Biochemist: The site on this bacterial VOC domain-containing protein mixes greasy side chains with charged groups and exposed backbone. How does a small helical binder cover the grease without stranding polar atoms away from water?

The target is MLDHVSLTVADLARAEHFYDAIFAALDVPKVGSDHADAWIGYGERSDADHPERSYFSVRLGPAPDDAPRRHYCFKASTRAAVDAFWQAGVTHGGFDLGAPGLRHYHASYYAAFLFDPDGNRIEAVCHRADAG

The starting 66-residue minibinder is QRVYSSAEARRLFDEFHRQLRQAKAAGDEEAFARYVRENMSEFLEAQGVDVSEFIERYLRYWDSLQ

Structure prediction before any mutation:
Amino acid sequence: MLDHVSLTVADLARAEHFYDAIFAALDVPKVGSDHADAWIGYGERSDADHPERSYFSVRLGPAPDDAPRRHYCFKASTRAAVDAFWQAGVTHGGFDLGAPGLRHYHASYYAAFLFDPDGNRIEAVCHRADAG
Amino acid sequence: QRVYSSAEARRLFDEFHRQLRQAKAAGDEEAFARYVRENMSEFLEAQGVDVSEFIERYLRYWDSLQ
């Protein structure tokens, strides 16, 4: 559905420190970085041979709007990856908004919630029933 | 239930991280916990986050911070 998403941050180096850690925890590769263009990317760029790919970009820009229900949610392949996402976030300049655990949306909705260093709301979710 | 603006939340985040760095540099877990209880309780409650659990989670990973 989404080909790509862009997120703005007030301090790119601080954001890179955080996003490198949380995307490593989710096994999401770094697409690239360009400090001259104030840009960092994670995921996979789409092309003619791989039109199904998607990526997430972080750009230097104005502080995010105050929209408490707006957030970005990343898929995690395992519950352990959700745990690792949260731990990486809180140890790399993030802010805890909800520790890893089951949520009410369906029986296997296992998620964690963070603010990034600039106050953007992010989530990681695993939909699979895992042994632990 | 109070709603915080982006500007209010950002000021709280900036000060929280400043205090965390200061307490971490001093090896002073109690200073961190006291700061959170005294200055972040209303905000954390508004987010649906238990204050004691929040503190406990940061203390669990204290050596990994930074």
């Amino acid at each position: 559905m989404l080909d790509h998403v862009s997120l703005t941050v007030a301090d790119l180096a601080r954001a890179e420190h955080f996003y490198d850690a949380i995307f490593a925890a989710l096994d999401v590769p770094k697409v690239g970085s360009d400090h001259a263009d104030a840009w960092i990317g994670y995921g996979e760029r789409s092309d003619a041979d791989h039109p199904e790919r998607s990526y997430f970009s972080v750009r230097l820009g104005p502080a995010p709007d105050d929209a408490p229900r707006r957030h970005y949610c990343f898929k995690a392949s395992t519950r352990a990856a959700v745990d690792a996402f949260w731990q990486a976030g809180v140890t790399h300049g993030g802010f805890d908004l909800g520790a890893p655990g089951l949520r009410h949306y369906h029986a296997s909705y296992y998620a964690a919630f963070l603010f990034d260093p600039d106050g953007n709301r992010i989530e990681a979710v695993c939909h699979r029933a895992d042994a632990g | 239930q109070r709603v915080y603006s982006s500007a209010e939340a950002r000021r709280l985040f900036d000060e929280f991280h400043r205090q965390l760095r200061q307490a971490k540099a001093a090896g002073d877990e109690e200073a961190f916990a006291r700061y959170v209880r005294e200055n972040m309780s209303e905000f954390l409650e508004a987010q649906g986050v238990d204050v004691s659990e929040f503190i406990e989670r940061y203390l669990r990973y204290w050596d990994s911070l930074q």

Structural biologist: Every structure and binding effect here is inferred by computation, not observed. Each variant is compared with the template, meaning the best design so far.

Biochemist: Is changing the binder's Phe13 to Leu, Phe54 to Leu and Leu65 to Ile a downgrade?

Structural biologist: No, a large predicted upgrade, and this becomes the template. In helix 1, Leu13 keeps the target's Phe95 and Phe115 but leaves Gly119. In helix 3, Leu54 still meets target Phe95 and Asp96, and in the tail, Ile65 still meets Thr91. The binder's His17 gains a backbone hydrogen bond to target Gly94. This variant alone can't apportion the credit.

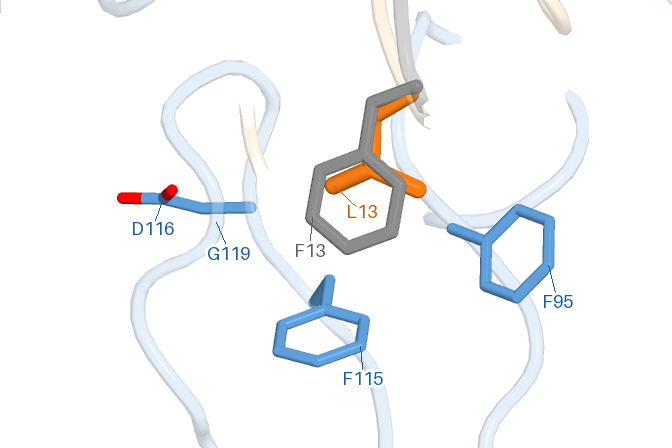
Phe13 to Leu near Phe95 and Phe115, with the old side chain gray, the new one orange and target residues blue. Each close-up shows one of several predicted models, with close polar atoms joined by dashes; the discussion ignores those that don't recur across predictions.

Biochemist: Do Val3 to Leu, Gln47 to Glu and Gln66 to Ala cost us anything?

Structural biologist: Yes, much predicted binding is lost. Leu3 adds target Arg69 to its Pro68 contact, and Glu47, in helix 2, turns a hydrogen bond with target Arg121 into a salt bridge. Ala66, however, gives up the target's His17 and His92 and a backbone hydrogen bond with Thr91. That loosened tail is a suspect, though no change is isolated.

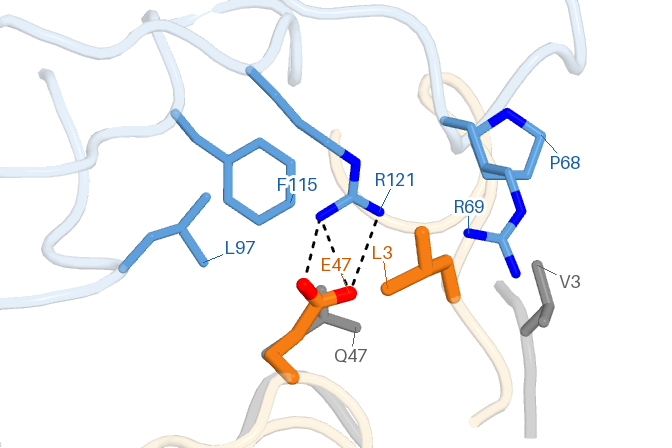
Gln47 to Glu and Val3 to Leu, with target Pro68, Arg69, Leu97 and Arg121.

Biochemist: Would Tyr58 to Phe hurt the binder's grip?

Structural biologist: Yes, it is expected to weaken. This helix 3 ring still rests on target Val90, but loses Asp96, including a hydrogen bond to its backbone. The hydroxyl apparently satisfies a polar group that a bare ring cannot.

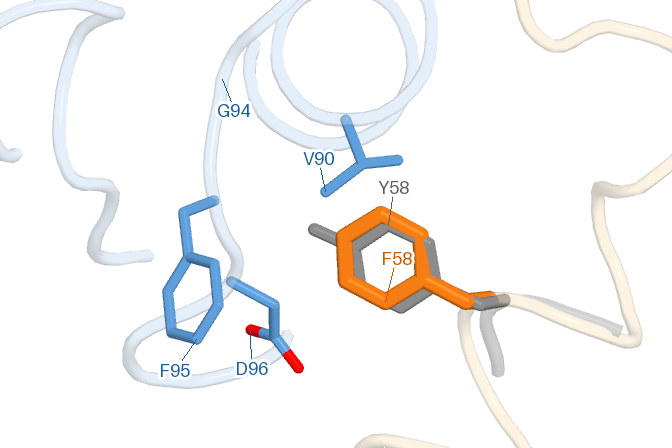
Tyr58 to Phe beside target Val90 and Asp96.

Biochemist: Should Ile65 back to Leu be considered a downgrade?

Structural biologist: Yes, a large one in the predictions. Both isomers touch target Thr91, while the binder's Gln66 trades contact with target His92 for a hydrogen bond to target His17. Isoleucine's branching near the backbone may position the tail better, but the contacts hardly explain so large an effect.

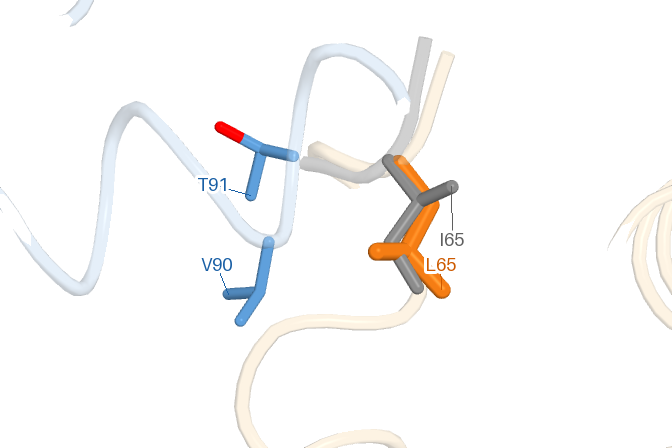
Ile65 to Leu beside target Val90 and Thr91.

Biochemist: Is there a cost to Gln47 to Asp?

Structural biologist: Yes, computed binding falls. Asp47 stays against target Leu97 and replaces the hydrogen bond to Arg121 with a salt bridge, as Glu did. Perhaps the pairing doesn't repay stripping water from a carboxylate beside a leucine.

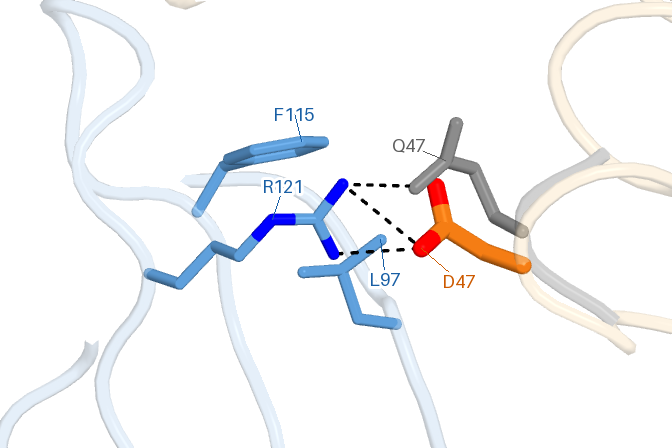
Gln47 to Asp among target Leu97, Phe115 and Arg121.

Biochemist: Would Tyr61 to Val loosen the hold?

Structural biologist: No, it is predicted to improve it, and the template takes Val61. The tyrosine in helix 3 lay against target Trp86 and Gln87; valine keeps Gln87 and exchanges Trp86 for Thr91. The binder's Gln47 also reaches target Phe115. A compact side chain may let the helices settle better.

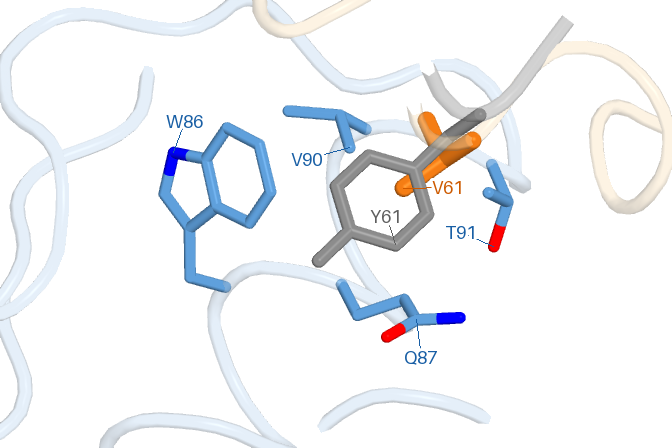
Tyr61 to Val near target Trp86, Gln87 and Thr91.

Biochemist: Is the variant with Leu13 to Met, Asp14 to Asn and Val49 to Ile a step down?

Structural biologist: Yes, a predicted downgrade. Met13 keeps both target phenylalanines and adds Gly119, and Ile49, in a loop, stays on Leu97. Neutral Asn14 forfeits the salt bridge to the target's Arg14 and only grazes Pro117, while the binder's Gln47 leaves Leu97 and Phe115. The missing charge pair could matter, but the changes are confounded.

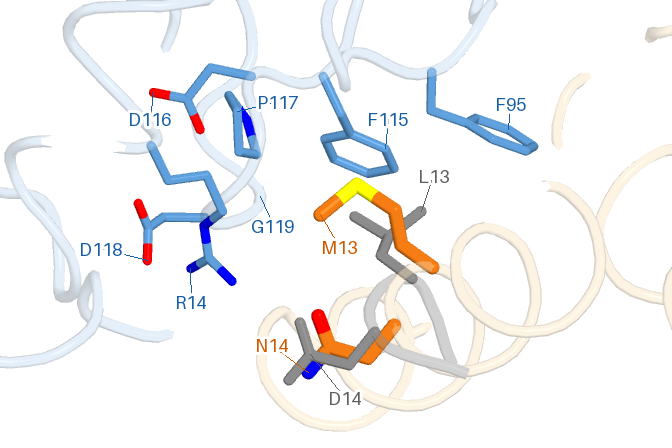
Leu13 to Met and Asp14 to Asn, with target Arg14, Phe95, Phe115 and Pro117.

Biochemist: Do we lose anything with Leu54 to Ile?

Structural biologist: Yes, modelled binding drops. Leucine touches target Phe95, whereas isoleucine meets Asp96 instead, and the binder's Phe43 also loses Phe95. Moving the branch seems to spoil the fit around that ring.

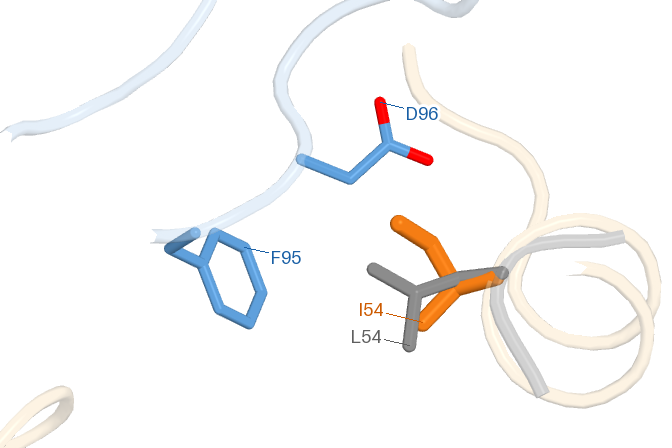
Leu54 to Ile beside target Phe95 and Asp96.

Biochemist: Would Ala9 to Thr weaken the grip?

Structural biologist: No, it should strengthen it, by prediction, so Thr9 joins the template. Alanine in helix 1 has no lasting target contact, but threonine reaches Phe115. The extra bulk probably fills a gap, even though the binder's His17 loses its hydrogen bond to target Gly94.

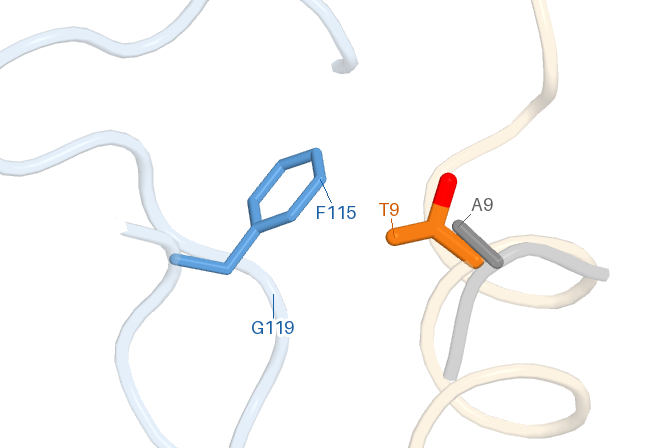
Ala9 to Thr near target Phe115 and Gly119.

Biochemist: Does Leu13 to Tyr count as a downgrade?

Structural biologist: Yes, a severe one as computed. Tyrosine keeps target Phe95 and Phe115, adds Gly94 and Pro117, and hydrogen bonds to the backbone of Gly93 and Asp116. Yet the binder's Phe43 loses Phe115, Val3 loses Pro68, and Ser6 loses its bond to Ala67. The bulky ring may gain its contacts by displacing the rest of the binder.

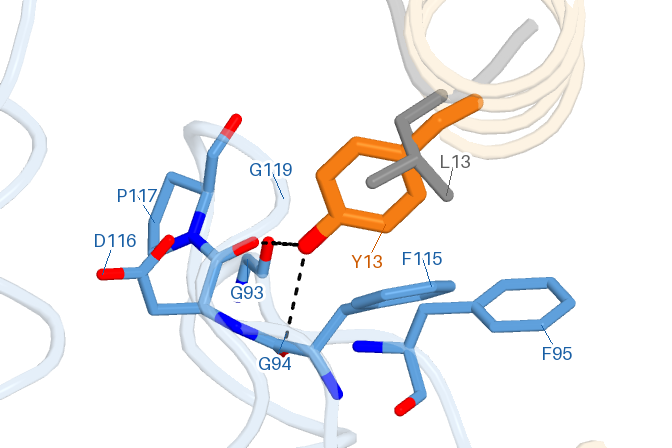
Leu13 to Tyr among target Gly93, Phe95, Phe115 and Asp116.

Biochemist: Does Leu54 to Lys cost binding?

Structural biologist: Yes, the predicted loss is large. Lysine still touches target Phe95 and gains a salt bridge and backbone hydrogen bond with Asp96, while helix 1 contacts shift. Burying a charge beside the ring probably costs more than those bonds return. Together with the isoleucine result, this suggests both shape and greasiness matter.

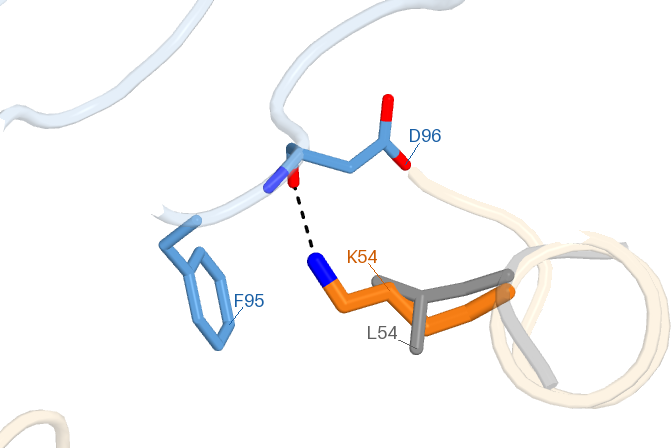
Leu54 to Lys beside target Phe95 and Asp96.

Biochemist: Would Ser64 to Lys harm the hold?

Structural biologist: No, predicted binding holds about steady, and the template keeps serine. Either residue touches target Thr91 from the end of helix 3, and the binder's His17 regains its bond to Gly94. Presumably the added charge can stay in water.

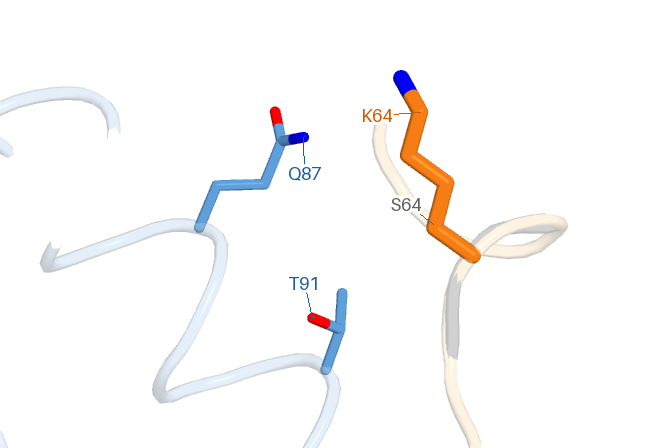
Ser64 to Lys near target Gln87 and Thr91.

Biochemist: Should we regard Val49 to Lys as a downgrade?

Structural biologist: Yes, according to the predictions. Lysine keeps valine's contact with target Leu97 and adds a hydrogen bond to its backbone, but the binder's Gln47 loses Leu97 and the N-terminal contacts rearrange. A short hydrophobic side chain seems the better cover for that leucine.

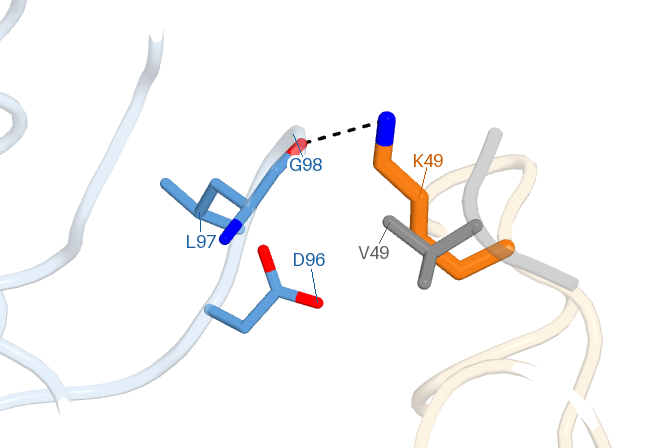
Val49 to Lys beside target Leu97.

Biochemist: Is there a price for Leu13 to Met, Gln47 to Met and Ser64 to Arg?

Structural biologist: Yes, computed binding declines. Met13 retains both target phenylalanines. Met47 keeps Leu97 and Phe115 but lacks the hydrogen bond to Arg121, and Arg64 moves from Thr91 to Gln87. Losing that bond may contribute, which would fit a preference for a neutral polar residue at 47, but no single change can be blamed.

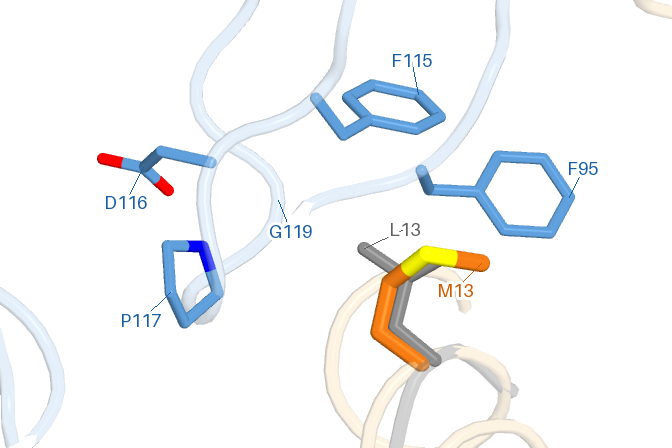
Leu13 to Met near target Phe95 and Phe115.

Biochemist: Would Phe43 to Ala hurt the grip?

Structural biologist: Yes, it is expected to weaken. The helix 2 ring spans target Phe95 and Phe115, and alanine reaches neither. The binder's Met40 also loses Phe95, and Gln47 loses Leu97, so the ring probably supports its neighbours too.

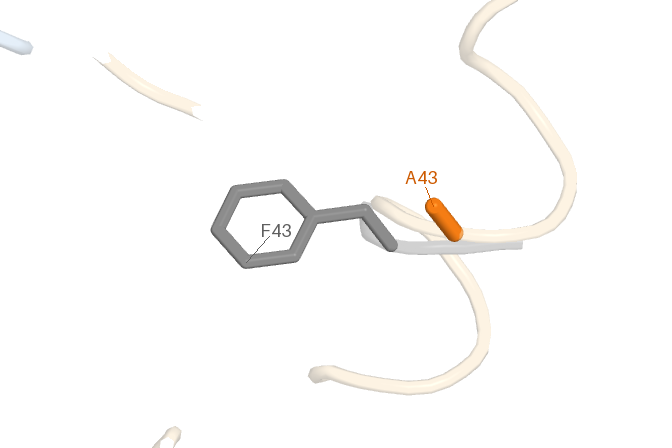
Phe43 to Ala, with the old binder laid onto the new pose and no target residue close enough to draw.

Biochemist: Are Tyr4 to Val, Met40 to Leu and Leu44 to Trp together a downgrade?

Structural biologist: Yes, a large predicted one. Tyr4 only brushes target Pro68, and valine makes no stable contact. In helix 2, Leu40 loses Phe95, and Trp44 shifts from Phe95 to Phe115. The binder's His17 also drops its backbone bond to target Gly93. Uncovering Phe95 is a plausible cause, though the changes can't be separated.

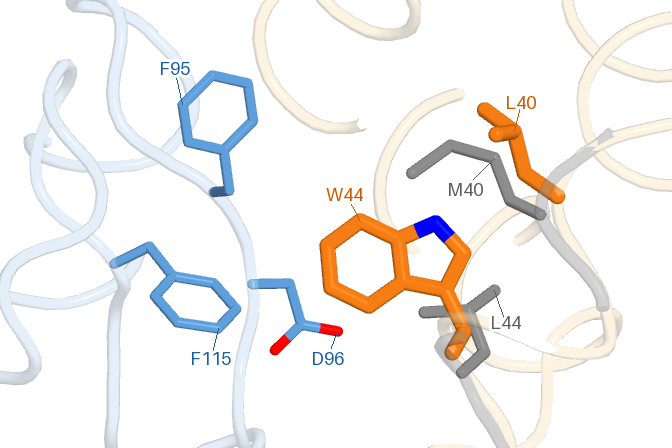
Leu44 to Trp and Met40 to Leu, with target Phe95 and Phe115.

Biochemist: Do Leu13 to Phe, Asp14 to Arg and Val49 to Ile cost us binding?

Structural biologist: Yes, a great deal in the predictions. Phe13 adds target Gly119 to both phenylalanines, and Ile49 stays on Leu97, but the binder's Thr9 loses Phe115. Replacing Asp14 breaks the salt bridge and puts a positive charge near the target's Arg14. Repulsion and crowding could both contribute; neither is isolated.

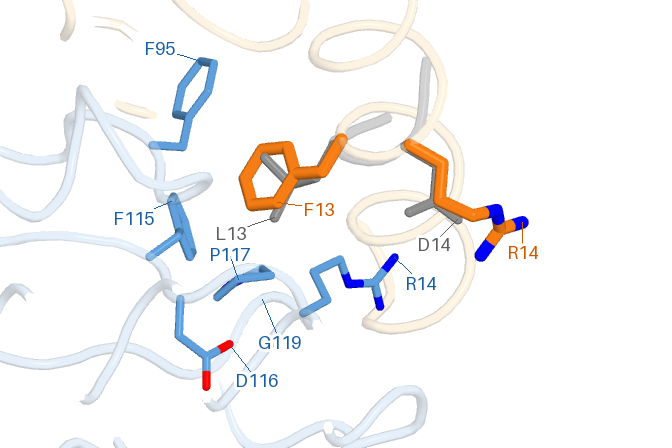
Leu13 to Phe and Asp14 to Arg, with target Arg14, Phe95, Phe115 and Gly119.

Biochemist: Which design comes out best overall?

Structural biologist: The template carrying Thr9, Leu13, Leu54, Val61 and Ile65. It is predicted to bind far better than the start, with a confidently modelled interface.

Its sequence is QRVYSSAETRRLLDEFHRQLRQAKAAGDEEAFARYVRENMSEFLEAQGVDVSELIERYLRVWDSIQ

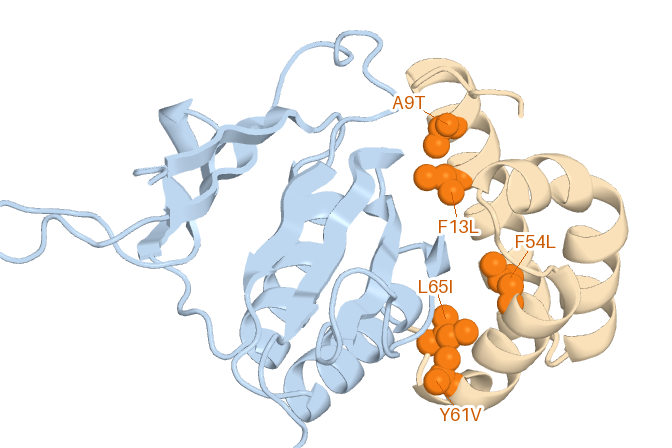
The final complex, with the target pale blue, the binder pale orange and side chains that differ from the start as orange spheres.

Biochemist: So what does this target want from a binder?

Structural biologist: The predictions favor close hydrophobic cover of its Phe95 and Phe115. The binder supplies that with Leu13, Phe43 and Leu54, joined by Phe16, Met40 and Leu44 on the first ring and Thr9 on the second. Compact Val49 suits target Leu97, and the branched Val61 and Ile65 suit Thr91.

Around that core, they favor the binder's Tyr58 hydroxyl for the Asp96 backbone and neutral Gln47 for Arg121. Less certainly, they favor Asp14 opposite target Arg14 and Gln66 along Thr91 and His92. The binder's His17 and Arg57 also bond to Gly93 and Asp96, respectively, but are never varied. Position 64 tolerates lysine.

They disfavor tyrosine at 13, shrinking Phe43, swapping leucine and isoleucine at 54 or 65, and the charges tried at 47, 49 and 54, even when those form a new salt bridge or hydrogen bond.